Scientist: The target is the small subunit of nitrite reductase (NAD(P)H) from Marinomonas: MTTRWTVLCEQADLIEGAGIAAMLDGQQLALFYVPESEQKVFAISNWDPIGKANVLSRGLLANLKDQWSVASPLYKQHYELLSGQCLEEEGVQIPTWSVKLETGKVLVACE

The starting antibody Fv, with heavy (HC) and light (LC) chains each numbered sequentially, is: VH: EVQLQQSGAELVRPGALVKLSCKASGFTISDVFLHWVKQRPEQGLEWIGWINPKTGKTIYDPRFRGKASITADTSSNTAYLQLSSLTSEDAAVYYCATNLSESIRAFGYWGQGTTLTVSA VL: DIQMTQSPSSLFASLGGKVTITCKASQDIGHYLAWFQHKPGKGPRLLIHYASDLGPGIPSRFSGSGSGRDYSFSISNLEPEDIATYYCLQNTSRRTFGGGTKLEIK

Predicted starting complex, target first:
């Protein structure tokens, strides 16, 4: 099956080196724009399952061991942006979505 | 047309150093991450590392640290792989590669390969 | 480091048949997996990216699936030109190839 890509927002909506919140089909996503990375953009769930709040878009970005992560603003644990894996808690992993930049748009993979 | 043109076959002695080249045409190498891959029949394909030619930053697979050095010259649109202290284990075909596009991060463009032979 | 375990290491199949190759990652790689065909004397050819998306010009008899740590690749309606070695590649940040699968067709 070919992946379906849907416009999520404009590239101009992104903030370099920071997160923004977005909605996809009733789910809150955290989007991160890291122009220096190979991936450029990342999408994870905004829900912090440890902190029990939609806060990850407000987290601080870090490059740890050549992988980009976000530190939760509540308890400082790190979630890897591509995998959603919590770096401090084995067995904790948050949903992620594949996103890409194309023609000034941020596209998200659906299904 | 996007193309990665690699330098010709090399025959070198053990302990020597060699520098392989990969010239890009149809695009500017500072717009991509450029990767190097080693191929031996028994070992298959092994990723060596990448360079971001815009910044000069490199990342290597741990097995190639101290063996491989990746550089780029943006003025000549060429990347290089330097291999030091050559042994028979370094005899292989070496490829350069880039992602298909910024949005499709999979090796869609490959050089033709450079065969490195290390004499006994 | 992310380890990729590819199985089987070799396959024998008949023309017109179907084969399936698997790769297992040591951790969740989020669909960041590609499949390549490699023939002697040529550079590898991208077949599948993002676990299931066909590369440009790749026929639909090639297919990929999977998620998390477990991925599969299939070739249906095998043709003589499919004789090659096939590799998976995880491409999250650093790259790791699977060990390869040599396909022979009688």

Colleague: All structures and binding effects here are computed predictions, not measurements.

Scientist: LC Y32 rests against target L82 and hydrogen-bonds to S98. LC Y50 lies against target T3, S98 and A109, also bonding to S98. Does LC Y32→R/Y50→F leave the target bound more firmly?

Colleague: No, less firmly by prediction, so the starting design stays. No reliable pose emerges. Both tyrosine hydroxyls are gone, which may cost the bonds to target S98, but neither substitution can be blamed alone.

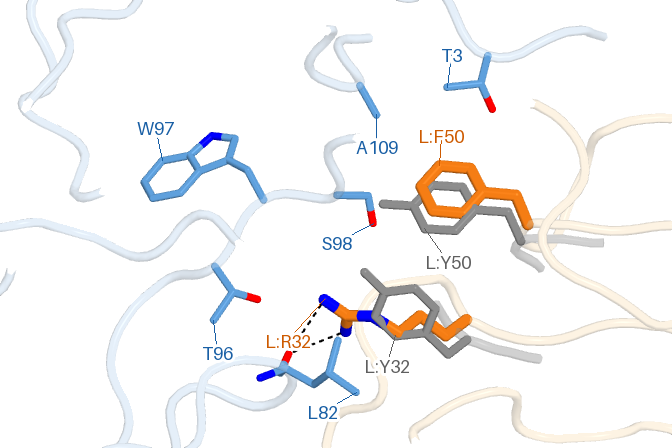
LC Y32→R/Y50→F near target T3, L82, S98 and A109, with old side chains gray, new ones orange and target residues blue. Throughout, dashed lines are the polar contacts of just the one model drawn; the discussion ignores those that don't recur across predictions.

Scientist: Could LC Y50→E/T92→S cost the binder some grip? It replaces that same Y50 and a threonine whose backbone hydrogen-bonds to target Q39.

Colleague: Yes, the predicted grip loosens sharply, and the binder's placement is uncertain. Serine could keep a backbone bond, so I suspect the exchange of a packing ring for a charge, though this variant doesn't isolate it.

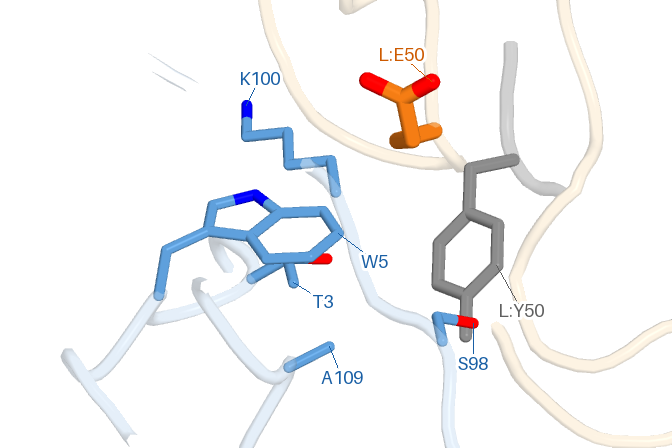
LC Y50→E beside target T3, W5, S98, K100 and A109.

Scientist: LC R94, in CDR-L3, forms a salt bridge with target D66. Does the LC R94→S variant bind more tightly or more loosely?

Colleague: Far more loosely, according to the prediction. There is no dependable structure, but a short, neutral serine presumably cannot replace arginine's reach and charge.

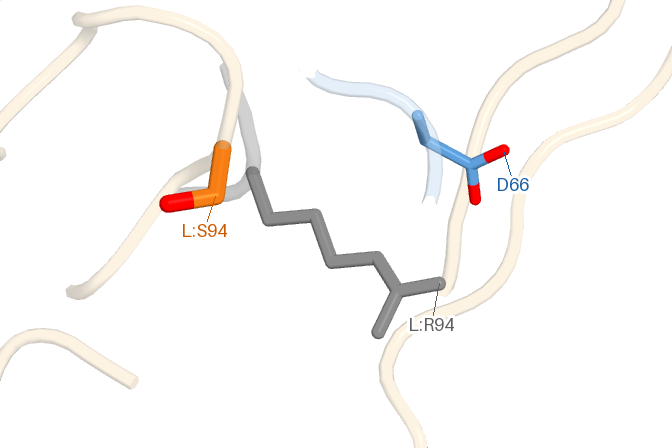
LC R94→S beside target D66.

Scientist: With LC R94→N replacing that partner of target D66, does the binder still hold on as well?

Colleague: No, it is expected to hold much less well, again without a settled pose. Both neutral polar replacements fall short, suggesting that hydrogen-bonding ability alone isn't enough here.

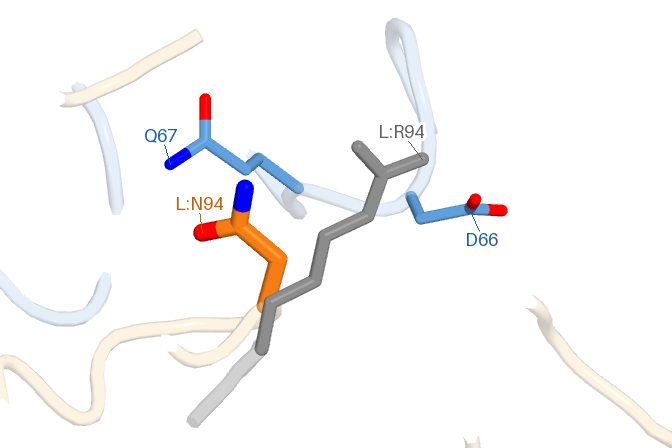
LC R94→N beside target D66 and Q67.

Scientist: LC H31, in CDR-L1, has no lasting contact with the target. Could LC H31→F weaken the interaction?

Colleague: Unlikely; it is predicted to strengthen it greatly, making this the best design so far. The phenylalanine nestles against target T3, S98, A109, C110 and E111, and its backbone hydrogen-bonds to S98. The larger, less polar ring probably covers this patch better.

The pose also shifts. LC Y32 trades its bond to target S98 for packing and bonds to the V99 backbone. LC Y50 stops packing against target S98 and gains a backbone bond to T3, while LC D53 loses its bond to the T3 backbone.

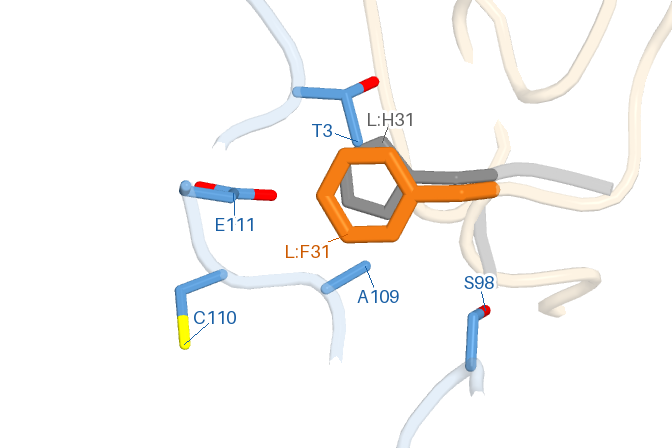
LC H31→F near target T3, S98, A109, C110 and E111, with the old binder laid onto the new pose.

Scientist: Carrying that forward, does HC R105→F leave the target bound more firmly? This CDR-H3 arginine leans against target Q39.

Colleague: No, much less firmly in the prediction, with no trustworthy pose. A flexible, positive side chain may suit target Q39 and its acidic neighbor E38 better than a rigid, nonpolar ring.

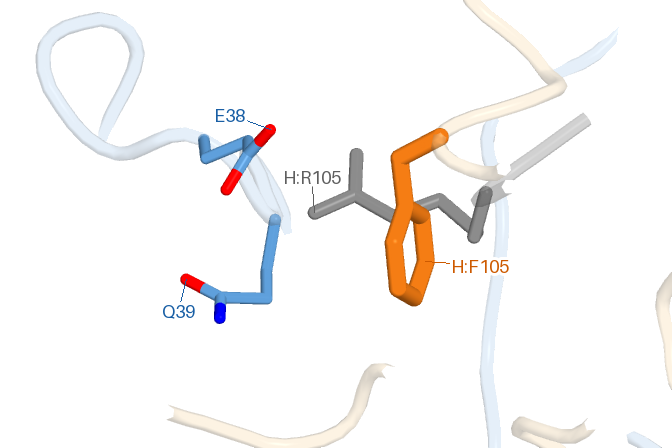
HC R105→F beside target E38 and Q39.

Scientist: In the same loop, HC L100 makes no steady contact, and HC E102 only grazes target K40, K100 and L101. Could HC L100→A/E102→D cost some grip?

Colleague: No, the modelled grip tightens, and this becomes the best design so far. The alanine makes no steady contact either, and the aspartate just brushes target K40 and L101. Elsewhere, HC N99 gains a hydrogen bond to target E38, while LC S67 stops packing against target E111. The smaller side chains may let the loop settle differently.

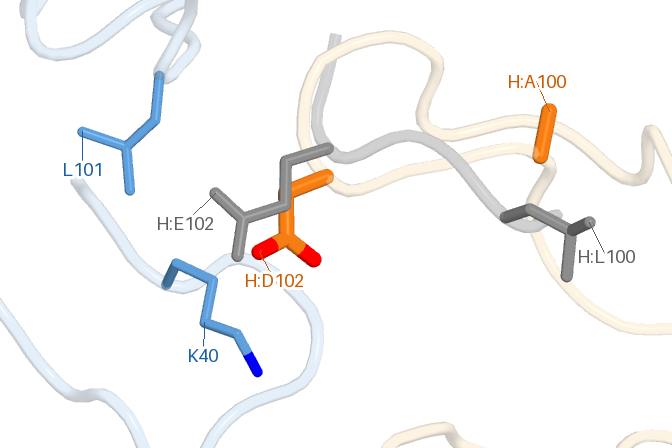
HC L100→A/E102→D with target K40 and L101.

Scientist: LC F31 now covers target T3, S98, A109 and E111. Does the reversal LC F31→H bind more tightly or more loosely?

Colleague: Much more loosely, as computed. Histidine finds no stable contact, LC Y32 loses its contacts with target S98 and V99, and LC Y50 loses its backbone bond to target T3. Phenylalanine seems to support its neighbors' interactions as well as its own.

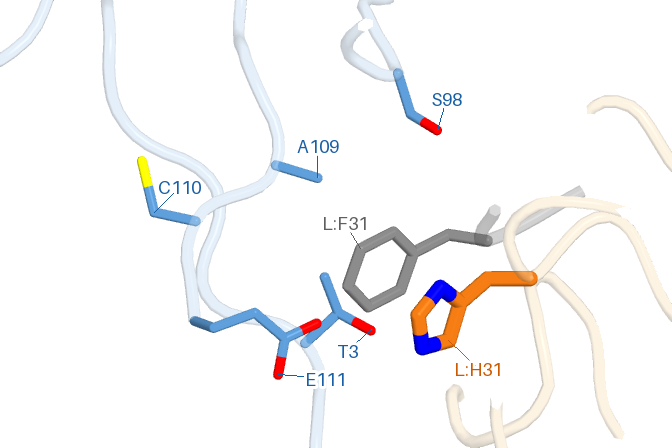
LC F31→H near target T3, S98, A109, C110 and E111.

Scientist: HC D31, in CDR-H1, has no consistent target contact. Does the HC D31→S variant still hold on as well?

Colleague: Yes, about as well by prediction, so it isn't adopted. Serine doesn't engage the target either. The salt bridge from LC R94 to target D66 disappears, suggesting that this bridge is dispensable in the current design.

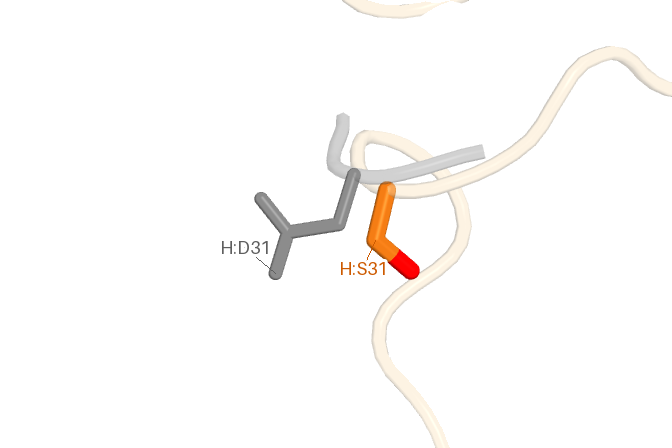
HC D31→S, with no target residue close enough to draw.

Scientist: LC Y50, in CDR-L2, now lies against target W5 and K100 and hydrogen-bonds to T3 and the V99 backbone. Could LC Y50→L weaken the interaction?

Colleague: Yes, the predicted weakening is large. The new contacts are unresolved, but leucine lacks both the flat ring and the hydroxyl, so hydrophobicity alone appears insufficient.

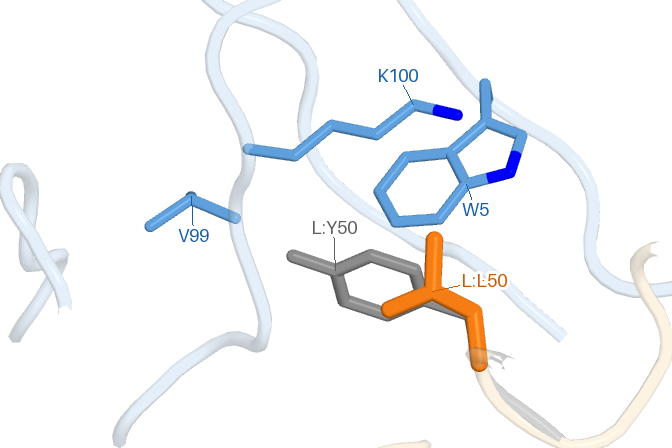
LC Y50→L laid onto the earlier pose, near target W5, V99 and K100.

Scientist: HC D102 skims target K40 and L101, while LC F31 covers the patch around target S98. Does HC D102→V/LC F31→H leave the target bound more firmly?

Colleague: No, computed binding is far weaker, with no clear pose. The histidine substitution was very damaging alone and could explain this, leaving valine's effect unknown.

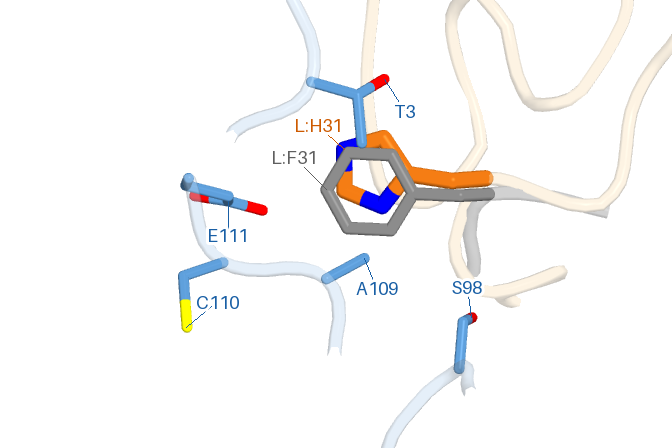
LC F31→H laid onto the earlier pose, near target T3, S98, A109, C110 and E111.

Scientist: HC S103, in CDR-H3, sits against target E102. Could HC S103→I cost some grip?

Colleague: Yes, the predicted grip loosens greatly. Isoleucine keeps no steady contact, although HC K57 gains packing and a salt bridge with target D66. A branched, nonpolar group probably fits poorly where serine meets an acidic residue.

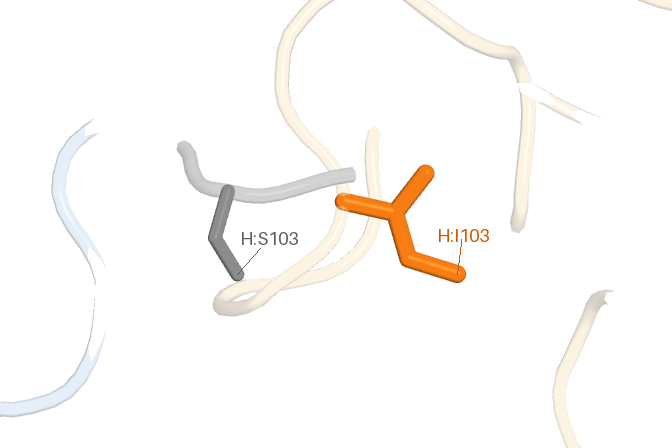
HC S103→I, with the old binder laid onto the new pose and no target residue close enough to draw.

Scientist: HC D102→E lengthens the aspartate that brushes target K40 and L101. Is binding tighter or looser?

Colleague: Neither; predicted binding is about the same, so aspartate stays. Glutamate grazes the same residues, and HC K57 gains a salt bridge with target D66. Since either acid serves, the earlier paired improvement probably owes more to HC L100→A.

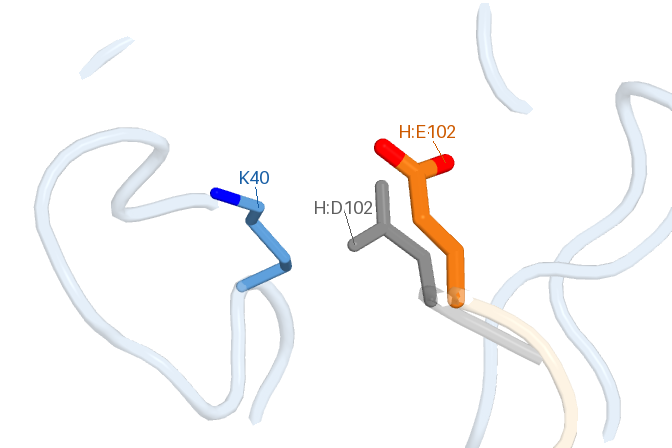
HC D102→E beside target K40.

Scientist: LC G30 scarcely reaches target S98, while LC S52 rests on target T2 and hydrogen-bonds to T3's backbone and side chain. Does LC G30→F/S52→V still hold on as well?

Colleague: No, it is expected to hold far less well, and no convincing pose emerges. Phenylalanine may crowd CDR-L1, or valine may miss serine's hydroxyl bonds; their effects can't be separated.

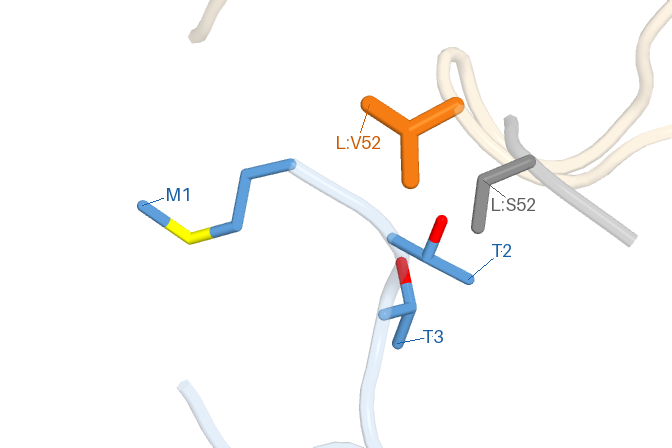
LC S52→V beside target M1, T2 and T3.

Scientist: LC R95, in CDR-L3, forms a salt bridge with target E38. Could LC R95→L weaken the interaction?

Colleague: Yes, severely, according to the prediction. The geometry is uncertain, but leucine cannot pair with a carboxylate and may leave that glutamate's charge uncompensated.

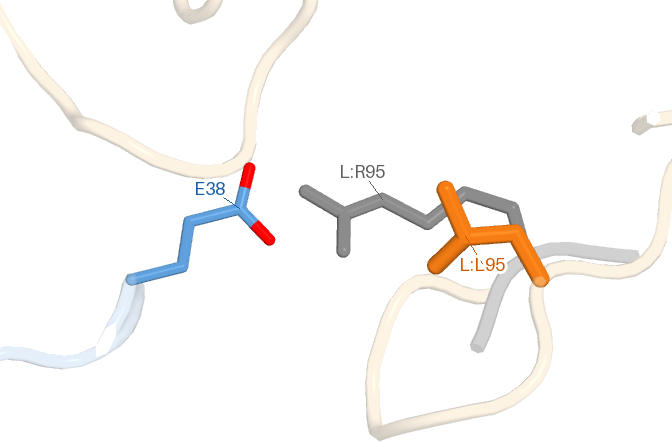
LC R95→L laid onto the earlier pose, beside target E38.

Scientist: Does LC G30→Q, replacing the glycine that grazes target S98, leave the target bound more firmly?

Colleague: No, far less firmly as modelled. The glutamine's backbone bonds to target S98, and LC Y50 gains packing there. However, LC F31 loses its own bond to S98 and its packing against target T3 and S98. Glycine's small size or flexibility may be what lets the adjacent ring seat.

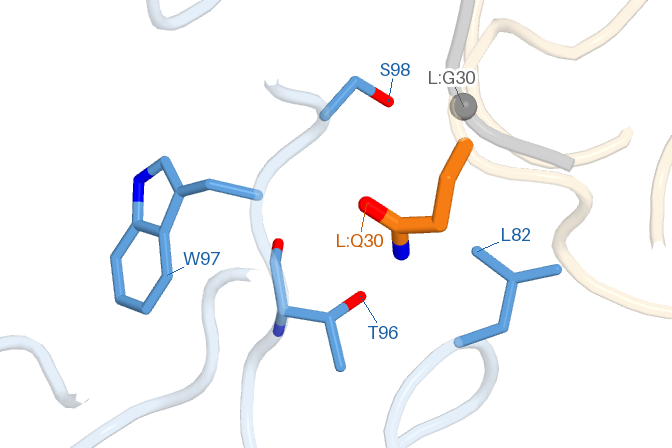
LC G30→Q near target L82, T96, W97 and S98.

Scientist: Could LC S52→G cost some grip? It removes the CDR-L2 side chain that meets target T2 and T3.

Colleague: No, the predicted grip tightens, and the substitution is kept. Glycine bonds to target T3 through its backbone, LC D53 regains its bond to the T3 backbone, and HC K57 forms a salt bridge with target D66. That bridge also appears in unimproved variants, so a closer fit to the target's N-terminus seems the likelier reason.

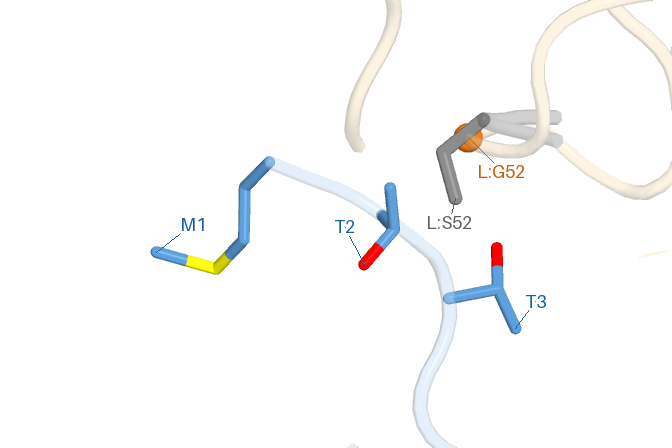
LC S52→G beside target M1, T2 and T3.

Scientist: Which design comes out best overall?

Colleague: The one combining HC L100→A/E102→D with LC H31→F/S52→G. It has a confidently modelled interface and is predicted to bind far better than the start: VH: EVQLQQSGAELVRPGALVKLSCKASGFTISDVFLHWVKQRPEQGLEWIGWINPKTGKTIYDPRFRGKASITADTSSNTAYLQLSSLTSEDAAVYYCATNASDSIRAFGYWGQGTTLTVSA VL: DIQMTQSPSSLFASLGGKVTITCKASQDIGFYLAWFQHKPGKGPRLLIHYAGDLGPGIPSRFSGSGSGRDYSFSISNLEPEDIATYYCLQNTSRRTFGGGTKLEIK

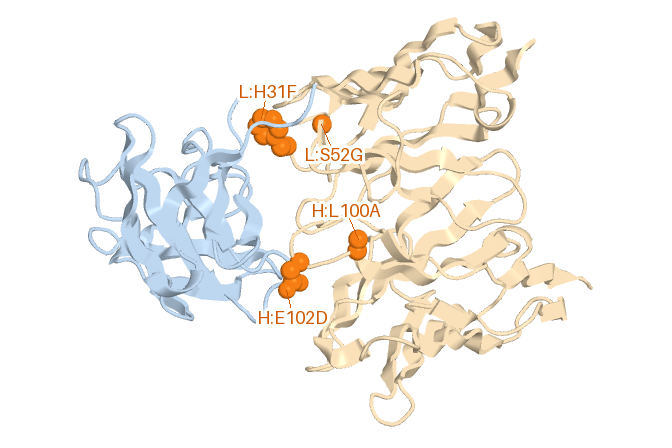
The final complex, with the target pale blue, the binder pale orange and side chains that differ from the start as orange spheres.

Scientist: What does this target want from a binder?

Colleague: The predictions favor aromatic rings over the surface around target T3, W5, S98 and A109, supplied by LC F31, Y32 and Y50. Nearby, they favor glycine at LC 30 and 52, apparently leaving room for packing and backbone hydrogen bonds.

The target's polar loops favor charged and polar partners. Target E38 pairs with LC R95 and hydrogen-bonds to HC H35 and N99, with HC F33 packed alongside, while HC R105 meets target Q39. Target D66 favors a nearby positive charge, initially LC R94 and finally HC K57. In CDR-H3, small residues seem preferable at HC 100 and 103, and either acid serves at HC 102.

For predicted binding, avoid removing the light chain's contacting rings, adding bulk at LC 30 or HC 103, or replacing the interface arginines with neutral side chains.